# Mutating an antibody against subtilisin inhibitor 1

The target is subtilisin inhibitor 1 from Pooideae: MSGVDAPGRWAWPELVGVSASLAVPKIKQDRPDVGVQVIPDGTPVPPDFNAERVRVFYDSLQPGAIVTQIPKVG

The starting antibody Fv, numbered sequentially along each chain: VH: EVQLVESGGGVVQPGRSLRLSCAASGFTFSSHIMHWVRQAPGKGLEWVAVILRGDNNTYYADSVKGRFTISRDNSKSTLYLQMNNLRAEDTAVYYCARLDTSVDPRRMSVRKYLDYWGQGTLVTVSS VL: QSVLTQPPSVSAAPGQKVTISCSGSSSNFAKLSISWYQQLPGTAPKLLIYDNSKRPSGIPDRFSGSKSGTSATLGITGLQTGDEADYYCGTLLHGFRSYVFGGGTKLTVL

Modelled complex:
């Protein structure tokens, strides 16, 4: 699709060190078409790719749910 | 061109309060995690406190928890450390330091080190 | 408290090689990203090595870092008298909630 097929935002490096409660709304604002999965860091996940998914890994060992890895499409 | 400049150190009596400032320039201050680190005379580096970005969660070393408060004013690009109920063992040079969280694009991973430090401000707690 | 242990001092002659160790007793040491900081007398610490082995721009390649399961090592070759300093290893702990330093190692160039 010419002119309307430009890929949207696909990574949010600025959200590392931010709470998941702020990170998830920002991702949905930027990409309303993706589903967001919020996952405790260290949880095994399938190595597959999904263009309509963003995984948000967070520190589950402390309150605050701080994002630990760069959220990205995949 | 990144600069961190601490101020507010001095000589105070035990039990008193002091507020340190760290003026930041040359980078987008609000997008960075910031730390305070101290060094008592002749001793090693001791981590004191961190303030995160976004909702500005704060965390402290056990030795200062309940007495010190880290804060930031992003509109002034300034980091603060409020130090209450000072003790002789708080005597140290206090540094502000920036945590680099930039991306390594080859690994799509975040760098995690204290890449810029101020020159420090001396706090002396004595009677 | 500190999980990083360094020797208190090391020494070597100009032109020689020296290594400074940084040991951890935690089972998680292998997952840590170790940085090294140089503190010249009377100055603030300066980043020397990051991510176990990488040099920031402007750090000469005679400074090197490595890490194995329970130990990290800073290597310095071609020692110069200007390398006399305190050297600290450090790592981020508990996600982004704390930072820890080793006790520091004084390097004397004899």
């Amino acid at each position: 699709m010419s002119g309307v097929d430009a890929p949207g935002r696909w990574a949010w490096p600025e959200l590392v060190g931010v709470s998941a409660s702020l990170a998830v709304p920002k991702i949905k604002q930027d990409r309303p078409d993706v589903g967001v999965q919020v996952i405790p860091d260290g949880t095994p996940v399938p190595p597959d790719f999904n263009a309509e998914r963003v995984r948000v890994f967070y520190d589950s060992l402390q309150p605050g749910a701080i994002v630990t890895q760069i959220p990205k499409v995949g | 061109e990144v600069q961190l400049v601490e101020s507010g150190g001095g000589v105070v009596q035990p039990g008193r309060s002091l507020r340190l400032s760290c003026a930041a320039s040359g980078f987008t201050f609000s997008s960075h995690i910031m730390h305070w680190v101290r060094q008592a005379p002749g001793k090693g580096l001791e981590w004191v406190a961190v303030i995160l970005r976004g909702d500005n969660n704060t965390y402290y070393a056990d030795s200062v928890k309940g007495r010190f408060t880290i804060s930031r004013d992003n509109s002034k690009s300034t980091l603060y450390l409020q130090m209450n109920n000072l003790r002789a063992e708080d005597t140290a040079v206090y540094y502000c330091a920036r945590l680099d969280t930039s991306v390594d694009p080859r690994r799509m991973s975040v760098r995690k080190y204290l890449d810029y430090w101020g020159q420090g401000t001396l706090v002396t707690v004595s009677s | 408290q500190s999980v990083l242990t360094q020797p208190p001092s090391v020494s070597a002659a100009p032109g020689q090689k020296v290594t400074i160790s940084c040991s951890g007793s935690s089972s998680n040491f292998a997952k840590l990203s170790i940085s090294w900081y140089q503190q010249l007398p009377g100055t603030a610490p300066k980043l020397l090595i990051y991510d176990n082995s990488k040099r920031p721009s402007g750090i000469p390649d005679r400074f090197s870092g490595s890490k194995s399961g329970t130990s990290a090592t800073l290597g310095i070759t071609g020692l110069q008298t200007g390398d006399e300093a305190d050297y600290y290893c450090g790592t981020l702990l508990h996600g982004f909630r704390s930072y820890v330093f080793g006790g520091g190692t004084k390097l004397t160039v004899l």

All structures and binding effects here are predictions from modelled interfaces, not measurements.

## Light F96Y

Q: Is light F96Y predicted to improve or worsen binding?

A: Worsen it. In CDR-L3, light F96 rests against target V16 and T68. Tyrosine adds only a hydroxyl, yet this candidate has no reliable pose. A polar group may be unwelcome beside the target's valine.

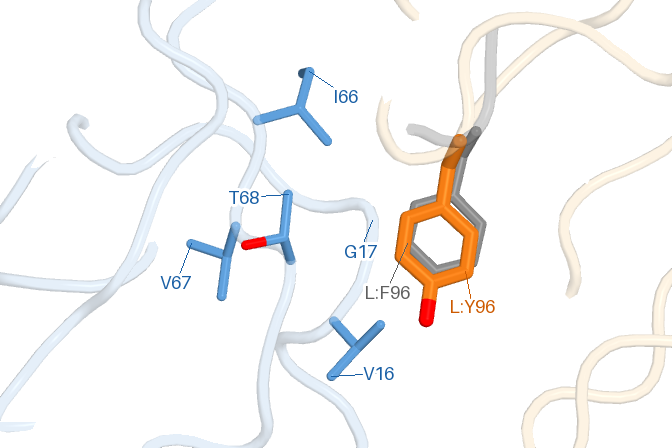
Light F96Y near target V16 and T68, with the old side chain gray, the new one orange and target residues blue. The close-ups each come from a single predicted structure, whose polar contacts are dashed; only those that persist from model to model count as bonds in the text.

## Heavy D55S

Q: In the model, does heavy D55S tighten or loosen the complex?

A: It loosens it. Heavy D55, in CDR-H2, hydrogen-bonds to target S19 and leans on target L22. The serine version cannot be placed with confidence, perhaps because a shorter, uncharged side chain is a poorer partner for that bond.

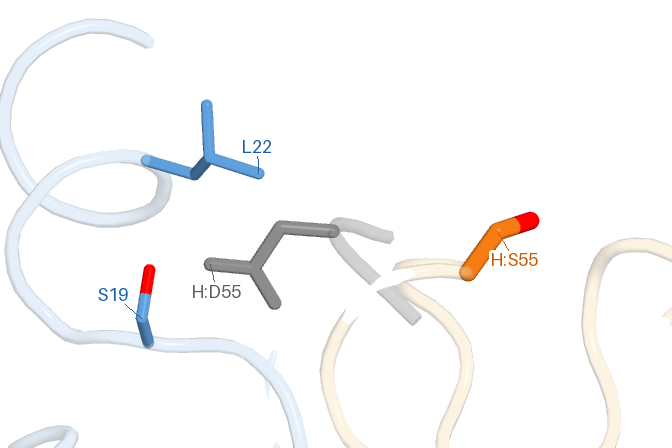
Heavy D55S laid onto the earlier design's pose, beside target S19 and L22.

## Heavy M108N

Q: Suppose heavy M108N were present. Would the antibody be a poorer predicted binder?

A: Yes, a poorer one. Heavy M108, in CDR-H3, lies against target W10. With asparagine the pose is uncertain. A short polar amide is probably a weak substitute for methionine next to a large aromatic ring.

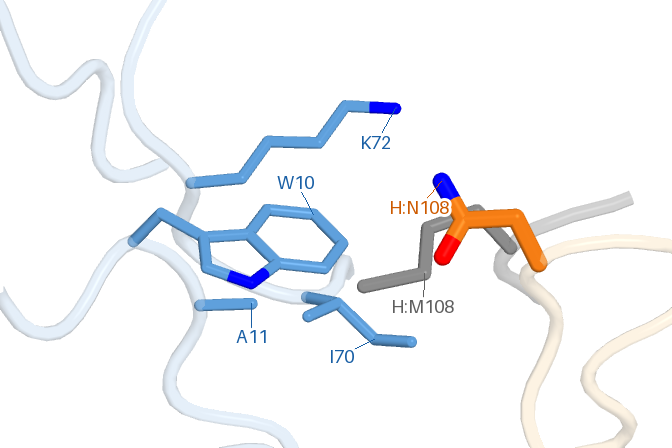
Heavy M108N with target W10, A11, I70 and K72.

## Heavy M108R

Q: Is heavy M108R bad news for predicted binding?

A: Yes, it's bad news. Arginine is long and flexible like methionine, but no dependable pose emerges to show whether it reaches target W10. Its positive charge may sit badly on this partly hydrophobic surface, close to target K72.

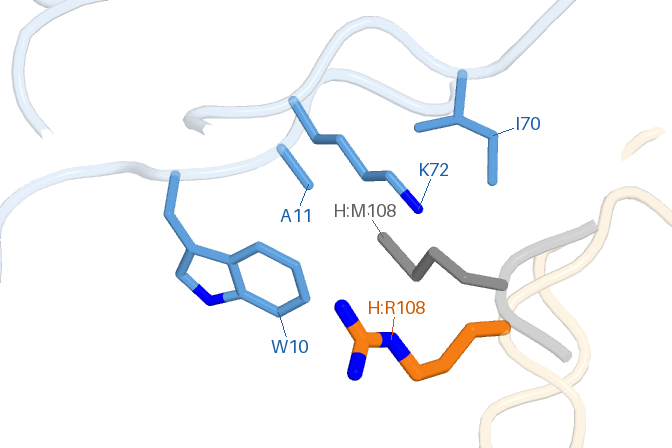
Heavy M108R with target W10, A11, I70 and K72.

## Light F96N

Q: Does light F96N improve or worsen computed binding?

A: It worsens it, so the starting design remains the running best. Asparagine removes the ring that meets target V16 and T68, and the pose becomes unreliable. Together with the tyrosine result, this suggests a preference for a fully nonpolar side chain.

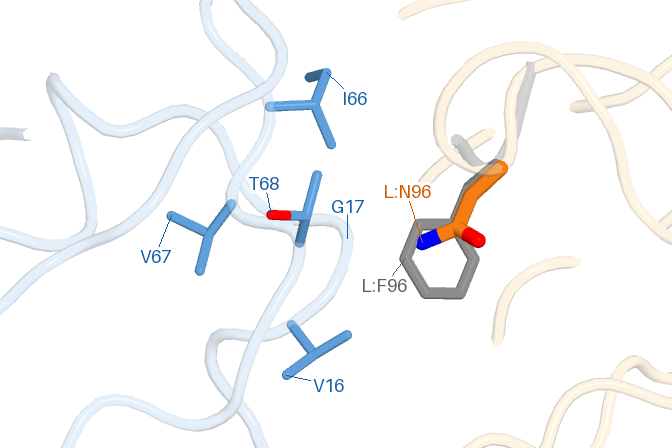
Light F96N laid onto the earlier design's pose, near target V16, G17 and T68.

## Heavy M108F

Q: Does heavy M108F tighten or loosen the modelled complex?

A: It tightens it greatly, and this candidate becomes the running best. Where methionine meets only target W10, phenylalanine spans target W10, A11, I70 and K72. A broad, rigid ring probably buries more of this patch, where even lysine offers a hydrocarbon stem to lie against.

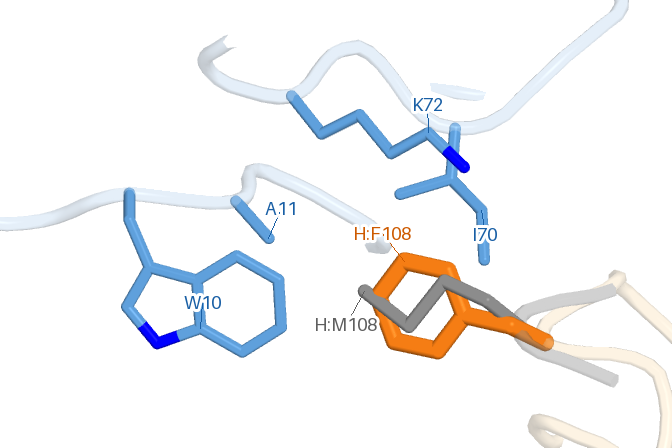
Heavy M108F among target W10, A11, I70 and K72.

## Heavy N57R

Q: Suppose heavy N57R were added. Would the model expect a poorer binder?

A: No, a better one, and the mutation is carried forward. In CDR-H2, asparagine sits against target I66, whereas arginine only grazes target S19, S21, G64 and I66. Its longer reach may help, but such faint contacts do not clearly explain the gain.

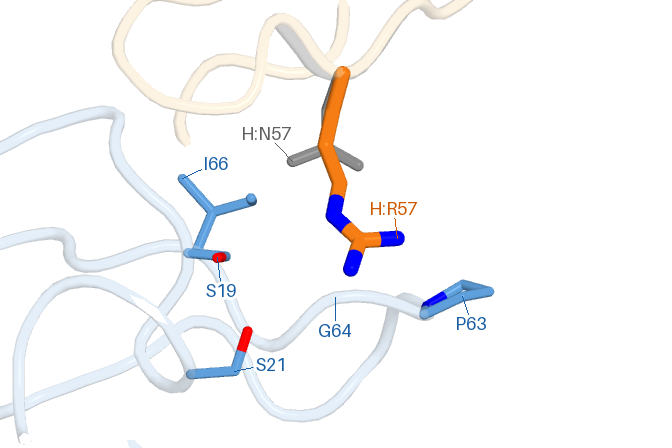
Heavy N57R near target S19, S21, G64 and I66.

## Light S53D

Q: May I ask whether light S53D is bad news for predicted binding?

A: No, neither good nor bad, and it is not kept. Neither serine nor aspartate at this CDR-L2 position makes lasting contact with the target, so the new charge presumably has little to act on.

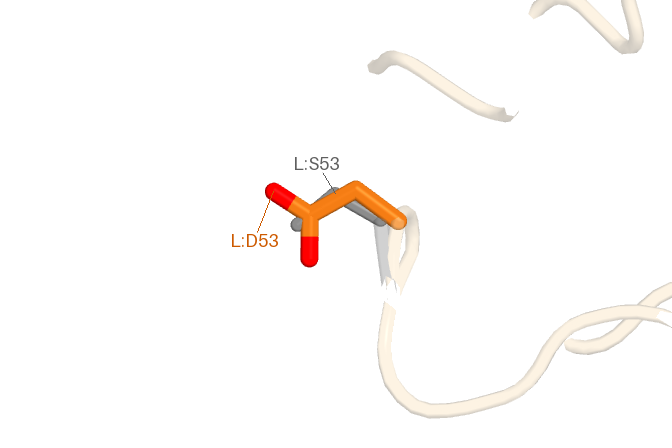
Light S53D, with no target residue close enough to be drawn.

## Heavy F108M

Q: Is the reversion heavy F108M expected to improve or worsen binding?

A: Worsen it, so phenylalanine stays. Methionine still touches target W10 and I70 but gives up target A11 and K72. The ring's wider coverage appears to matter with heavy R57 in place too.

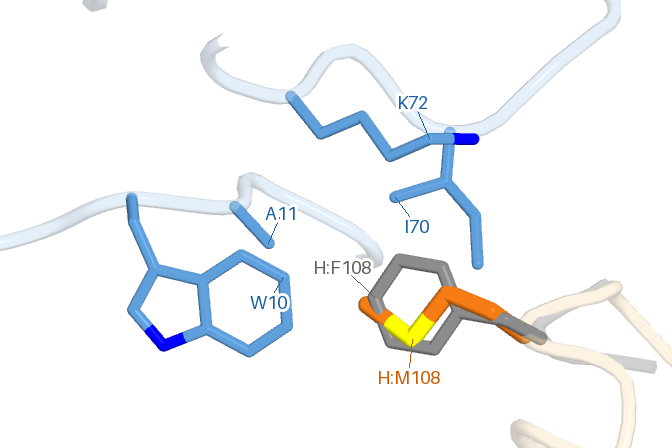
Heavy F108M with target W10, A11, I70 and K72.

## Heavy R53I

Q: In the model, does heavy R53I tighten or loosen the complex?

A: It loosens it severely. Heavy R53, in CDR-H2, hydrogen-bonds to the backbone of target P13, E14 and V16 and lies along target E14. Arginine's forked tip is well suited to donating bonds to clustered carbonyls. Isoleucine's side chain has no donors and manages only a nonpolar contact with target V18.

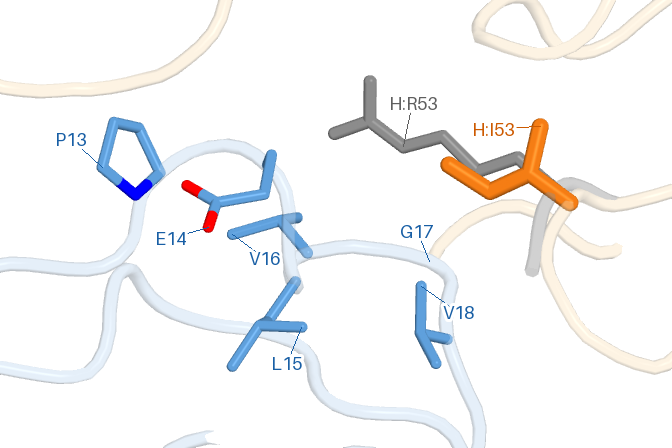
Heavy R53I beside target P13, E14, V16 and V18.

## Heavy Y59F

Q: With heavy Y59F, would the antibody become a poorer predicted binder?

A: No, a better one, and this is the new running best. Heavy Y59, in CDR-H2, hydrogen-bonds to the backbone of target P63, while phenylalanine has no persistent target contact. Nearby, however, heavy D55 gains a hydrogen bond to the backbone of target S19, and heavy R57 also bonds to that serine. Removing the hydroxyl may free the loop to settle more favorably.

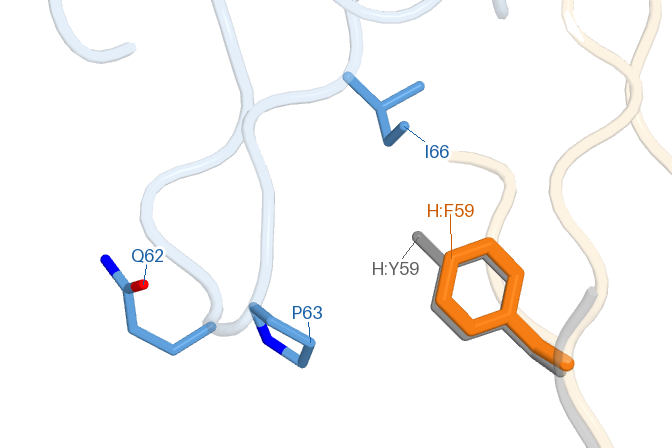
Heavy Y59F near target Q62, P63 and I66.

## Heavy F108Y

Q: Is heavy F108Y bad news for modelled binding?

A: No, it comes out about even, and the running best keeps phenylalanine. Tyrosine loses the contact with target W10 but retains target A11, I70 and K72. An aromatic ring across the patch seems to matter more than touching the tryptophan itself.

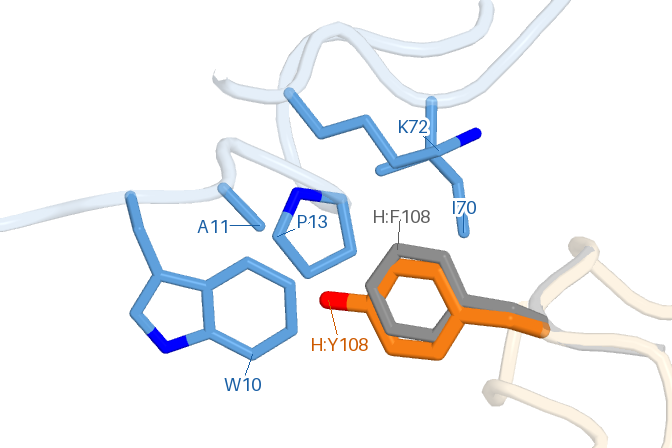
Heavy F108Y with target W10, A11, I70 and K72.

## Heavy R53P

Q: Can you tell me whether heavy R53P improves or worsens predicted binding?

A: It worsens it sharply. Proline touches target G17 and V18 but cannot replace arginine's bonds to the backbone of target P13, E14 and V16. The bonds that heavy D55 and R57 recently gained with target S19 also go, and heavy V103 leaves target P13. New contacts, heavy S31 with target E14 and light R97 with target I66, evidently do not compensate.

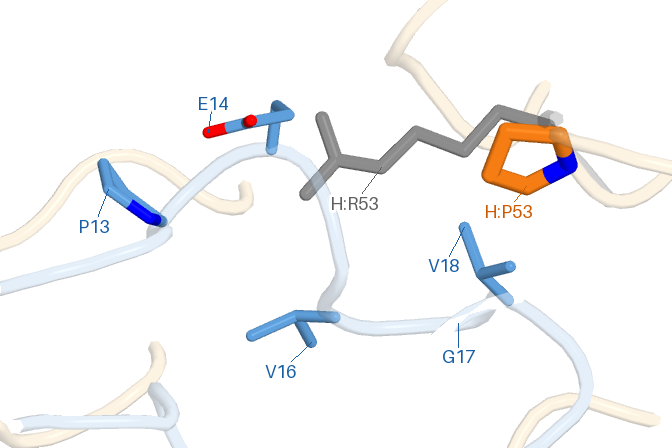
Heavy R53P beside target P13, E14, V16, G17 and V18.

## Heavy R57G

Q: Does heavy R57G tighten or loosen the computed complex?

A: It loosens it a great deal. Heavy R57 hydrogen-bonds to target S19 in the running best, while glycine has no side chain and no stable contact. Heavy D55 also loses its bond to that serine's backbone, suggesting that the two antibody residues support each other.

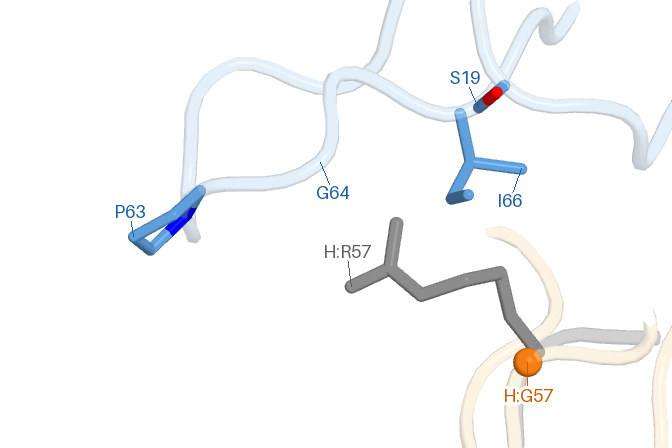
Heavy R57G near target S19, P63, G64 and I66.

## Heavy D55Q

Q: Suppose heavy D55Q were present. Would predicted binding be poorer?

A: Yes, far poorer. Aspartate now bonds to both the side chain and backbone of target S19 while touching target L22. The glutamine candidate has no trustworthy pose. Although glutamine can form hydrogen bonds, it is longer and neutral, so its geometry or lack of charge may be at fault.

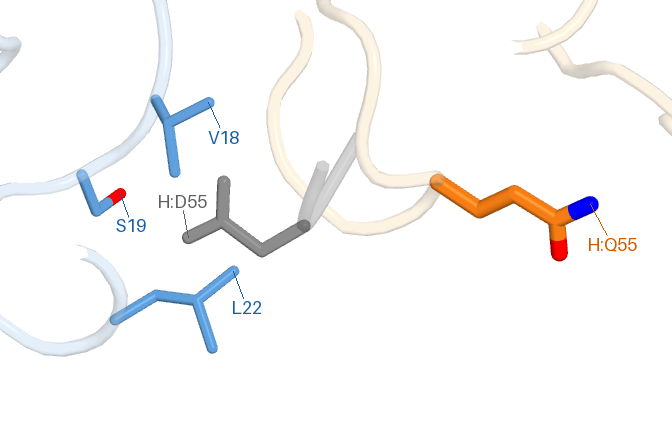
Heavy D55Q laid onto the earlier design's pose, with target V18, S19 and L22.

## Heavy D55L

Q: Does the model treat heavy D55L as bad news for binding?

A: Yes, very bad news. Leucine still fits against target S19 and L22, but aspartate's hydrogen bonds vanish, as does the bond from heavy R57 to target S19. Leucine branches much as aspartate does, so filling the space appears insufficient without the carboxylate.

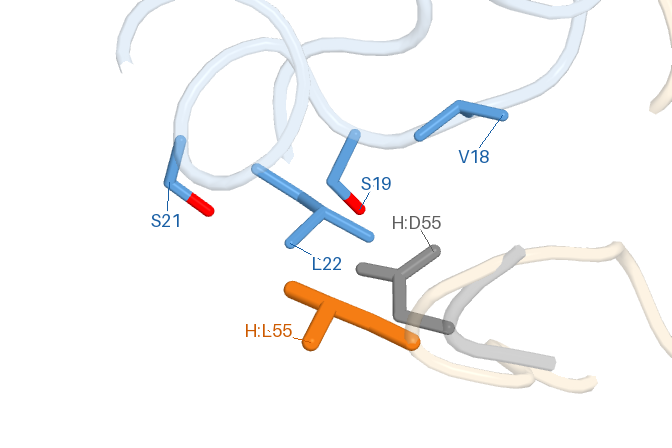
Heavy D55L with target V18, S19, S21 and L22.

## Heavy V110G

Q: Is heavy V110G predicted to improve or worsen binding?

A: Worsen it, by a wide margin. Heavy V110, in CDR-H3, nestles against target V16 and I70, and glycine holds neither. Heavy F108 also slips off target W10 and A11, and heavy D55 loses its backbone bond to target S19, although heavy F59 and light R97 pick up target I66. Valine probably both fills a hydrophobic space and steadies the loop.

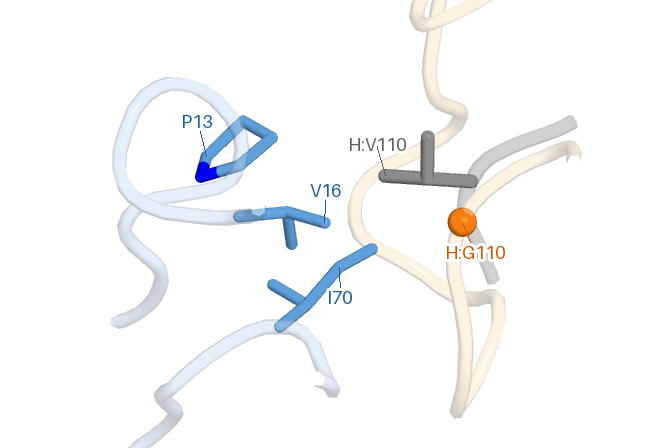
Heavy V110G with target P13, V16 and I70.

## What this target wants from a binder

The best design overall carries heavy M108F, N57R and Y59F. It is predicted to bind far better than the start, with a confidently modelled interface.

Its sequence is: VH: EVQLVESGGGVVQPGRSLRLSCAASGFTFSSHIMHWVRQAPGKGLEWVAVILRGDNRTFYADSVKGRFTISRDNSKSTLYLQMNNLRAEDTAVYYCARLDTSVDPRRFSVRKYLDYWGQGTLVTVSS VL: QSVLTQPPSVSAAPGQKVTISCSGSSSNFAKLSISWYQQLPGTAPKLLIYDNSKRPSGIPDRFSGSKSGTSATLGITGLQTGDEADYYCGTLLHGFRSYVFGGGTKLTVL

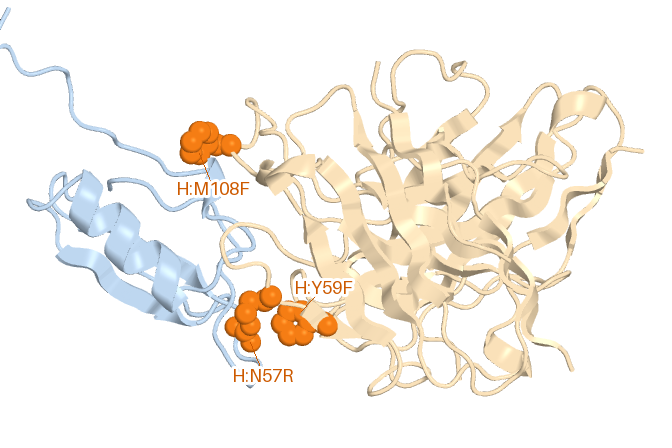
The whole final complex, with the target pale blue, the antibody pale orange and side chains that differ from the start as orange spheres.

The predictions favor precise polar partners in CDR-H2: arginine at heavy 53 for the backbone of target P13, E14 and V16, and aspartate at heavy 55 with arginine at heavy 57 for target S19. Phenylalanine beats tyrosine at heavy 59, apparently by helping those neighbors engage the serine.

They also favor hydrophobic cover. Heavy 108 does best with phenylalanine or tyrosine across target A11, I70 and K72, heavy 110 with valine against target V16 and I70, and light 96 with phenylalanine beside target V16.

Other contacts go untested by mutation: heavy L52 on target I66, heavy V103 on target P13 and I70, and light H94 on target L61. So does light R97, which forms a salt bridge with target D59 and bonds to the backbone of target L61, P63 and G64.

The predictions argue against trading the hydrogen-bonding groups at heavy 53 and 55 for nonpolar ones, or replacing that aspartate with serine or glutamine. They also disfavor glycine at heavy 57 or 110, asparagine or arginine at heavy 108, and added polarity at light 96, even a lone hydroxyl.